Binder substitutions against damage-inducible protein DinB

The target was damage-inducible protein DinB.

Target sequence: MIDGACVRLLARYNRWQNQNIVGTAATLAEAERRRDRGAFFGSIHGTLSHLVWADGMWTSRLVPDAPRPPGGVAESATLYPDWDDLVARRAVLDERLVAFADAIDDGWLTGDLVWFSGAAGRELRQPRWRTILHVFNHQTHHRGQVHAMLTQAGARPGDTDLMLMPE

Starting minibinder sequence: MKKFDLSKYSDEELAEIFKEIRALIREVKPDATEADIDEEMKNMGNNAAAHIFIYYGKDALIKLIKNRR

The two are predicted to dock like this:
Amino acid sequence: MIDGACVRLLARYNRWQNQNIVGTAATLAEAERRRDRGAFFGSIHGTLSHLVWADGMWTSRLVPDAPRPPGGVAESATLYPDWDDLVARRAVLDERLVAFADAIDDGWLTGDLVWFSGAAGRELRQPRWRTILHVFNHQTHHRGQVHAMLTQAGARPGDTDLMLMPE
Amino acid sequence: MKKFDLSKYSDEELAEIFKEIRALIREVKPDATEADIDEEMKNMGNNAAAHIFIYYGKDALIKLIKNRR
Repeated sequence: MIDGACVRLLARYNRWQNQNIVGTAATLAEAERRRDRGAFFGSIHGTLSHLVWADGMWTSRLVPDAPRPPGGVAESATLYPDWDDLVARRAVLDERLVAFADAIDDGWLTGDLVWFSGAAGRELRQPRWRTILHVFNHQTHHRGQVHAMLTQAGARPGDTDLMLMPE
Repeated sequence: MKKFDLSKYSDEELAEIFKEIRALIREVKPDATEADIDEEMKNMGNNAAAHIFIYYGKDALIKLIKNRR
């Protein structure tokens, strides 16, 4: 089980790293962010669009009354086509995740989340701590894809080691 | 500054506010790159910048942007 302190650390690391990769991507021309580089979601922009969609979906499952983003995984890479809008939405989600992490406790984390999984084609039930771990692991997974595309494009992302995160 | 509670705004509303703040940074600093704008938002803090913009207005935020290095 991950506890509330772990969730708070992961939420802050997630925000720091998203600022890192978004800021690095912003040094590239628009066309370079959209270039299909063979990643699972094609481009830097497409992968970041998928991440915003996916976090919105998880937020809608985890937070009462949170709105559900439109579309599904197939549309996610093209759902947020404007760069300024994508960056703004990423920032909103990062602040929401930090606020969420600050509000939860260990008792809530052991409770079950029930949701319909498109990937499984059925309703799933899991401890909330496990679904929250997935949110941050999924972010890190796709940030790794973006990091690789950024370096291929000649950009230089900043530090990734958690121990180097500013206080 | 106090903790900034923006929970009454929808994600859509807050994203629009952040976009307006980014546009304002471009007005104040017309030579700023997209990376410069991202750094400015990071240094102000997203929620702090939004709070100032919402409750103290555009001119207060312009003053903050001009005074940062």

All structures and binding changes described here came from a computer model that predicted and assessed each interface, and none was measured.

The first trial made the substitution F18E in the binder's first helix, and the predicted effect was strongly negative. Phe18 had rested against the target's Ala88, Ala91 and Val92, a nonpolar patch on a helix. With glutamate there, the model could not place the binder reliably. A carboxylate sheds its water at a cost, and this patch probably offered nothing in return. The starting design remained the parent sequence.

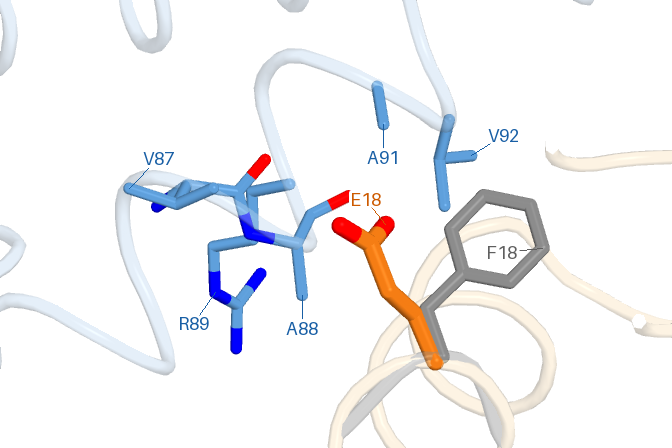
F18E, laid onto the earlier design's pose near Ala88, Ala91 and Val92, with the old side chain gray, the new one orange and target residues blue. Here and below, any dashes link polar atoms that lie close in one sampled model; some don't hold up in repeat predictions, and the text doesn't count them.

A15V, one turn earlier in the same helix, ranked far higher than the parent sequence. Ala15 had touched the target's Ala88 and Arg89, and valine kept those contacts while also reaching Val92. Its extra methyl groups likely filled space between the helices and buried more nonpolar surface. This variant became the parent sequence.

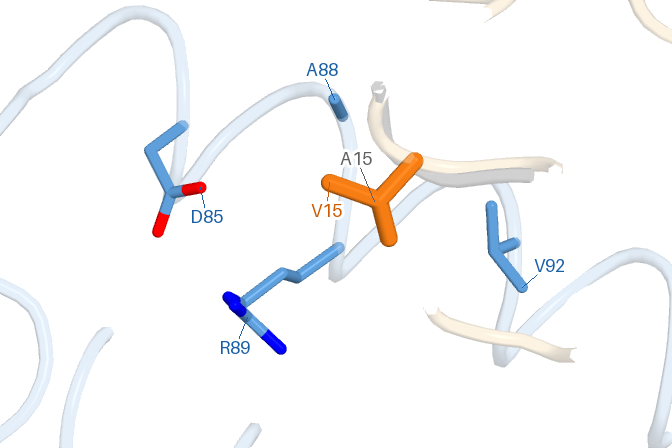
A15V with the target's Asp85, Ala88, Arg89 and Val92.

In the second helix, E34D left the ranking essentially unchanged. Glu34 had lain against the target's Ala26, close to the like charge of Asp84. The shorter aspartate kept both neighbors, touched Trp83 and formed a salt bridge with Arg33. Elsewhere, the binder's Leu6 lost its backbone hydrogen bond to Arg96, while Lys19 and Asp38 drew away from the target's Ala88 and Gly23. Gains and losses may have canceled, and Glu34 stayed.

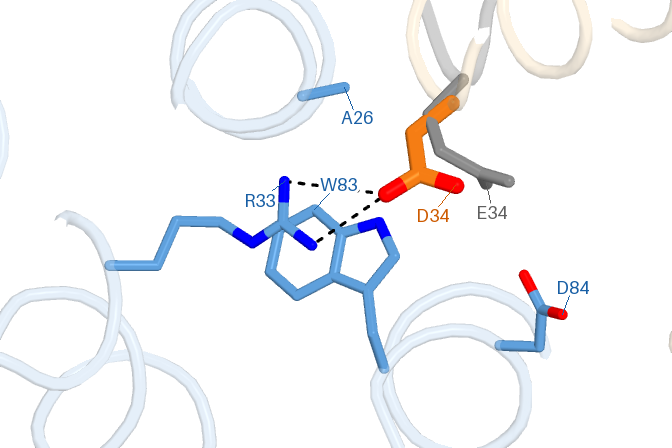
E34D with the target's Ala26, Arg33, Trp83 and Asp84.

E12V, in the first helix, was predicted to destabilize the complex. Glu12 had formed a salt bridge with the target's Arg89, whereas valine made no lasting contact. The lost bridge was not necessarily the cause: valine branches close to the backbone and is a poor helix former, a possible liability where it gains no packing in return. The substitution was dropped.

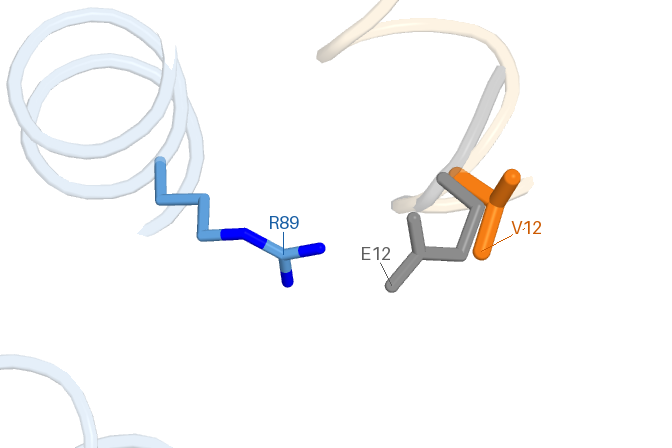
E12V beside the target's Arg89.

With N47F, in the third helix, the design ranked far lower. Phenylalanine leaned on the target's Glu95 as asparagine had, but the binder's neighboring Asn46 lost its hydrogen bond to that residue. Lys19 and Asp38 also lost their contacts with the target's Ala88 and Gly23, although Leu6 gained one with Arg96. The large, rigid ring may have nudged the binder out of position. The parent sequence kept Asn47.

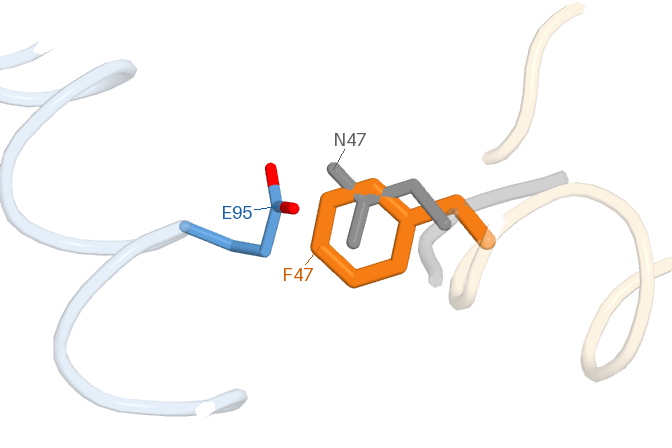
N47F beside the target's Glu95.

F18L had no appreciable predicted effect. Leucine still touched the target's Ala88 but fell short of Ala91 and Val92, which the phenylalanine ring had reached. Hydrogen bonds from the binder's Leu6 and Asn46 also disappeared, as did the contact between Lys19 and the target's Ala88. Set beside the glutamate result, this suggested that nonpolar character mattered more here than the ring itself. Phe18 was retained.

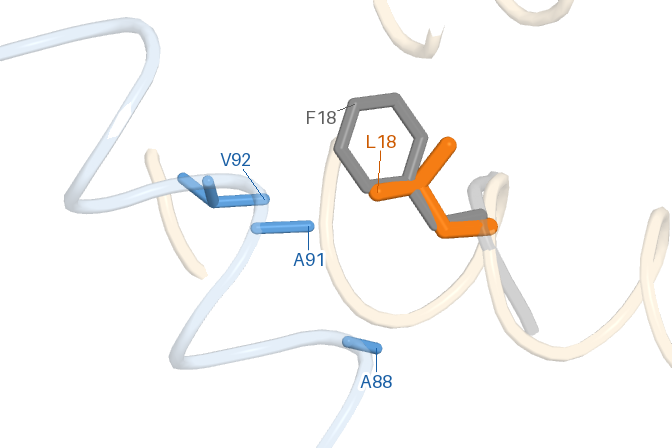
F18L with the target's Ala88, Ala91 and Val92.

The predicted effect of N47L was positive. Leucine sat against the target's Glu95 just as asparagine had, so the contacts alone did not explain the gain. It may have suited the hydrocarbon part of the glutamate side chain, or steadied the binder's third helix, without the bulk of phenylalanine. Leu47 joined Val15 in the parent sequence.

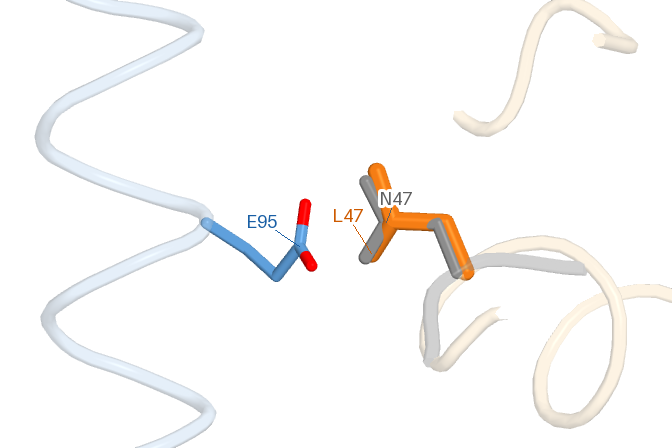
N47L beside the target's Glu95.

At the same position, L47H ranked lower than the new parent sequence. Histidine did not hold leucine's contact with the target's Glu95, and in the first helix Phe18 gained a contact with the target's Ala88 while Lys19 lost one. Since both ring-bearing residues had fared poorly, the site seemed to prefer a flexible aliphatic side chain. Leucine stayed.

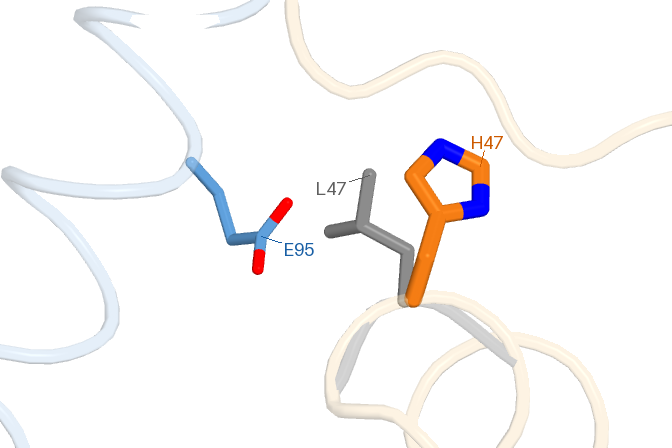
L47H beside the target's Glu95.

D38F, in the second helix, was predicted to stabilize the complex. Asp38 had touched only the target's Gly23, but phenylalanine spread across Gln19, Val22, Gly23 and Val87. Glycine has no side chain and can leave a hollow on a helix surface, which the ring plausibly covered better than a small charged group. Nearby, the binder's Glu34 gained packing and a hydrogen bond with the target's Trp83, while Ala35 lost contact with Ala26. Phe38 was carried into the parent sequence.

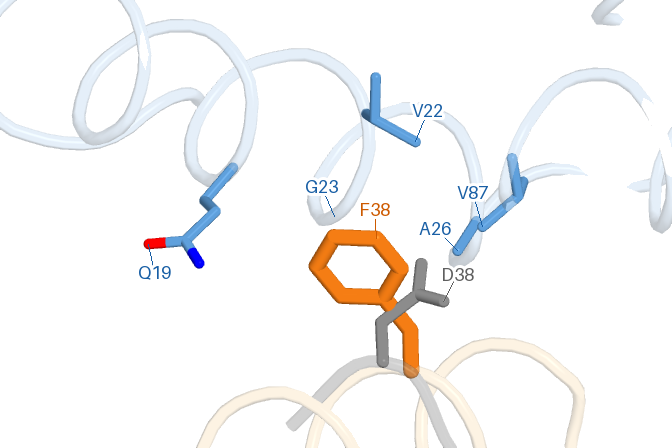
D38F with the target's Gln19, Val22, Gly23, Ala26 and Val87.

The charge reversal E12K ranked about level with the parent sequence. Like valine before it, lysine gave up the salt bridge with the target's Arg89 and found no steady partner. The bridge therefore appeared dispensable, and the earlier penalty may have reflected valine itself, since lysine is comfortable in a helix and in water. Glu12 was kept.

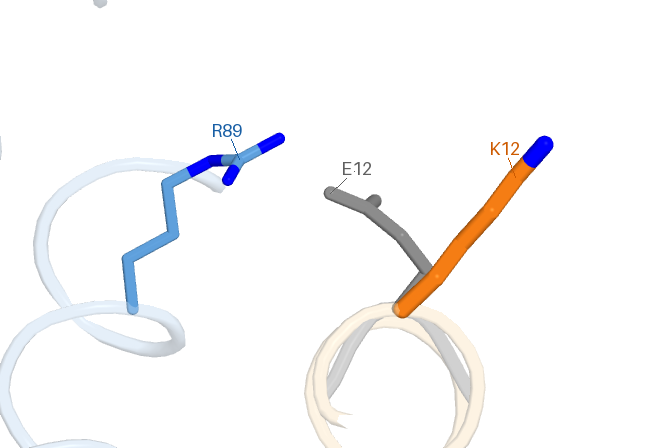
E12K beside the target's Arg89.

N46D, in the third helix, was predicted to be roughly neutral. Asn46 had both touched and hydrogen-bonded to the target's Glu95, whereas aspartate merely placed a like charge near it. The binder's Phe38 gained a contact with the target's Ala26. Either that compensated or the hydrogen bond had contributed little, and the contacts could not settle which. The parent sequence was unchanged.

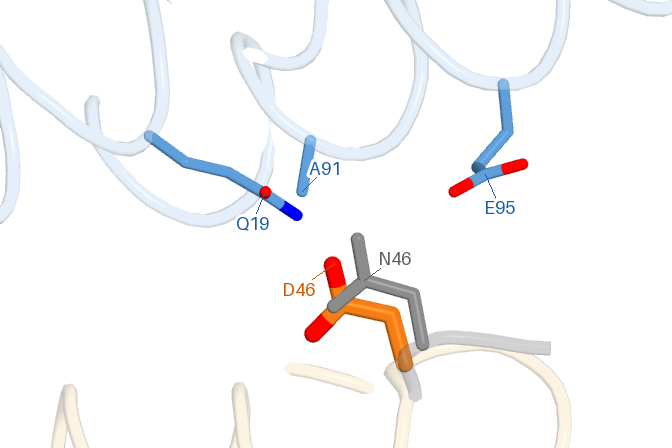
N46D with the target's Gln19, Ala91 and Glu95.

D11Y, near the start of the first helix, barely moved the ranking. Asp11 had touched the target's Val92 and formed a salt bridge with Arg96. Tyrosine instead hydrogen-bonded to Arg89 and lay against Arg89, Val92, Leu93 and Arg96. However, the binder's Leu6 and Tyr9 lost their backbone hydrogen bonds to Arg96, and Val15 parted from the target's Ala88. The broader packing apparently only made up for what it displaced, and Asp11 remained.

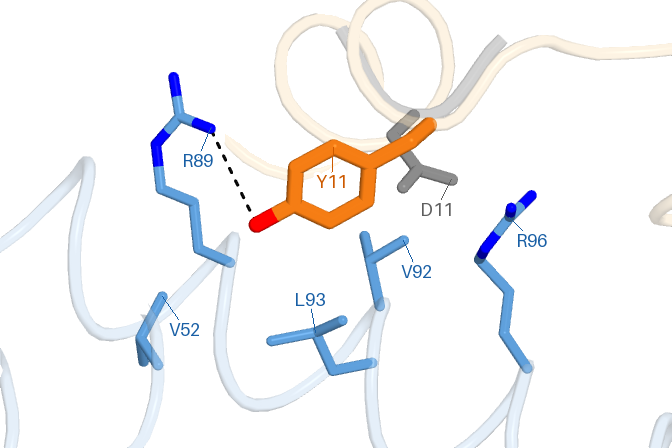
D11Y with the target's Val52, Arg89, Val92, Leu93 and Arg96.

For K19R, also in the first helix, the predicted effect was negligible. Lys19 had formed a salt bridge with the target's Asp85 and touched Ala88. Arginine gave up Ala88 but bridged to Asp82 and Asp84 as well as Asp85. Surface salt bridges compete with water, which may be why the additions brought no advantage. The substitution was not adopted.

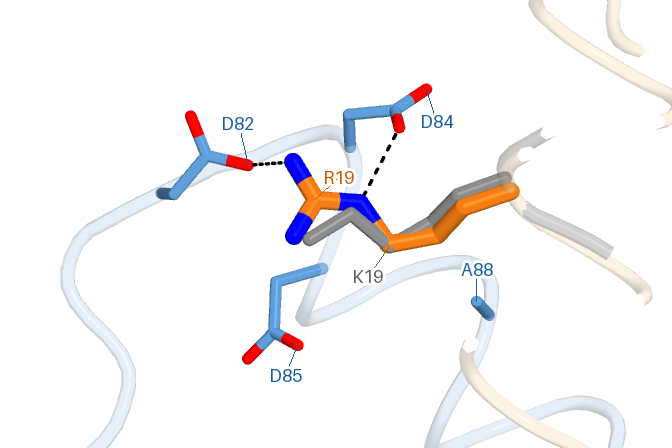
K19R with the target's Asp82, Asp84, Asp85 and Ala88.

L6P, in the loop before the first helix, ranked alongside the parent sequence. Proline lost leucine's side-chain contact with the target's Glu95 but preserved the backbone hydrogen bond to Arg96, as its carbonyl could still act as an acceptor. The leucine side chain thus seemed to contribute little, and it was left in place.

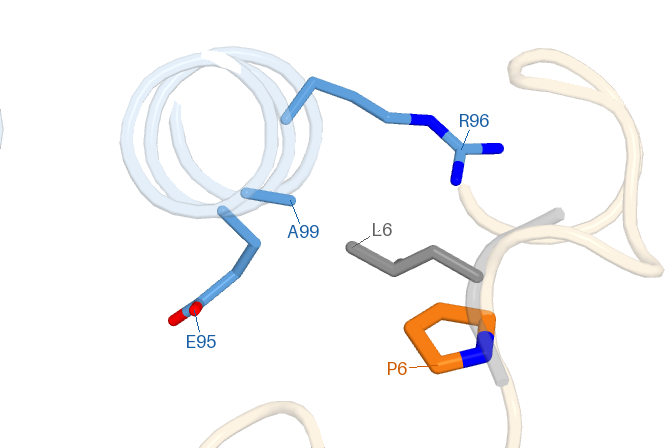
L6P with the target's Glu95, Arg96 and Ala99.

D11E was predicted neither to stabilize nor to destabilize the complex noticeably. The longer glutamate only grazed the target's Arg89, Val92, Leu93 and Arg96, without aspartate's salt bridge. The binder's Leu6 lost its hydrogen bond to Arg96, and Val15 lost contact with the target's Ala88. Together with the tyrosine result, this pointed to a tolerant position. Asp11 stayed again.

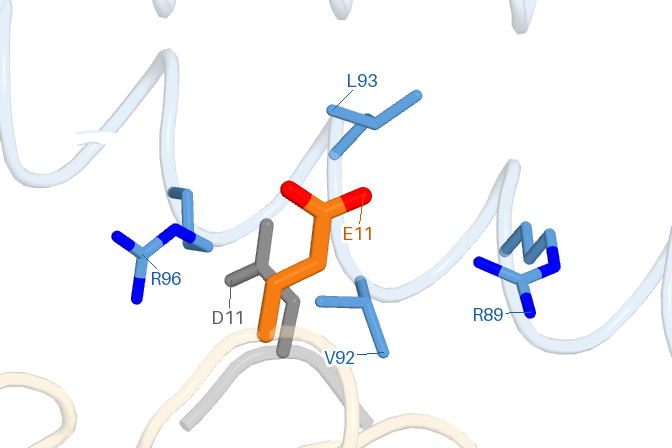
D11E with the target's Arg89, Val92, Leu93 and Arg96.

K42S, in the second helix, made no real difference to the ranking. Lysine and serine each just brushed the target's Gln19, though the binder's Phe38 picked up a contact with Ala26. At the rim of the interface, neither length nor charge seemed to matter much. The parent sequence kept Lys42.

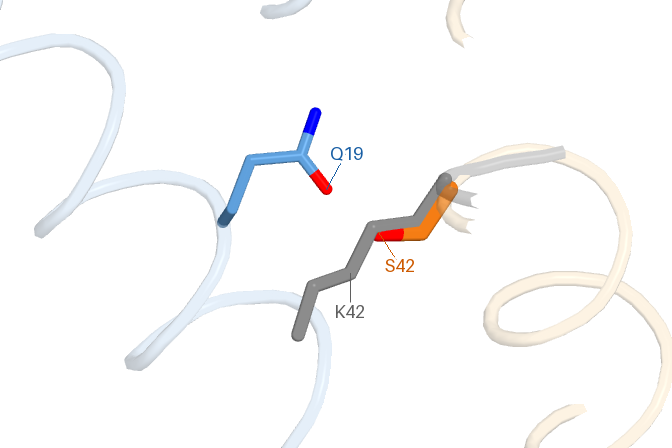
K42S beside the target's Gln19.

F38M had a negative predicted effect. Methionine kept the contacts with the target's Val22, Gly23 and Val87 and exchanged Gln19 for Ala26, which the binder's Ala35 also touched again. The contacts alone did not account for the decline, but a thin, flexible chain may have covered this surface less well than a flat ring. Phe38 was retained.

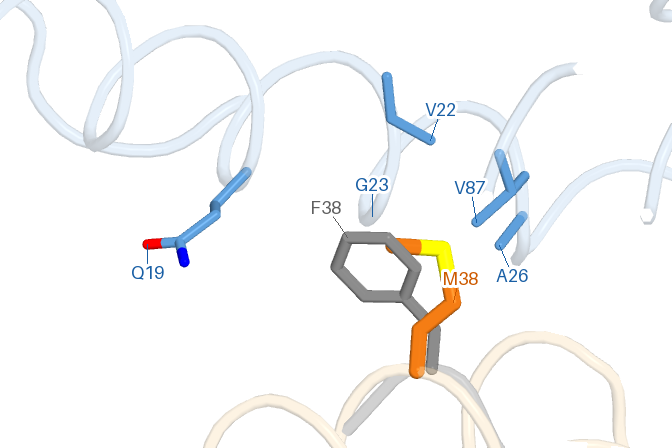
F38M with the target's Gln19, Val22, Gly23, Ala26 and Val87.

The best design overall carried A15V, D38F and N47L. It ranked far higher than the starting design, and its interface was predicted with confidence.

Final sequence: MKKFDLSKYSDEELVEIFKEIRALIREVKPDATEADIFEEMKNMGNLAAAHIFIYYGKDALIKLIKNRR

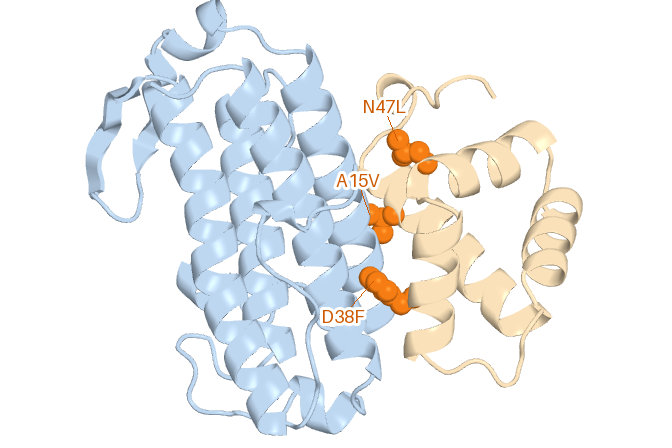
The whole final complex, with the target pale blue, the binder pale orange and the side chains that differ from the start as orange spheres.

Against this target, the predictions favored well-fitted nonpolar side chains over additional salt bridges. The target's Ala88, Ala91 and Val92 formed the central patch, best served by valine at binder position 15 and a hydrophobic residue, phenylalanine or leucine, at 18. The surface around the target's Val22, Gly23 and Val87 favored an aromatic ring at binder position 38, and Glu95 favored leucine at 47.

Binder positions 6, 11, 19, 34, 42 and 46 tolerated the substitutions tried without a predicted gain. The binder's Arg22 and Arg26 paired with the target's Asp84 in the starting and final models, but their importance was not tested. The choices the predictions disfavored were a negative charge at binder position 18, a ring at 47, valine at 12, and aspartate or methionine in place of the phenylalanine at 38.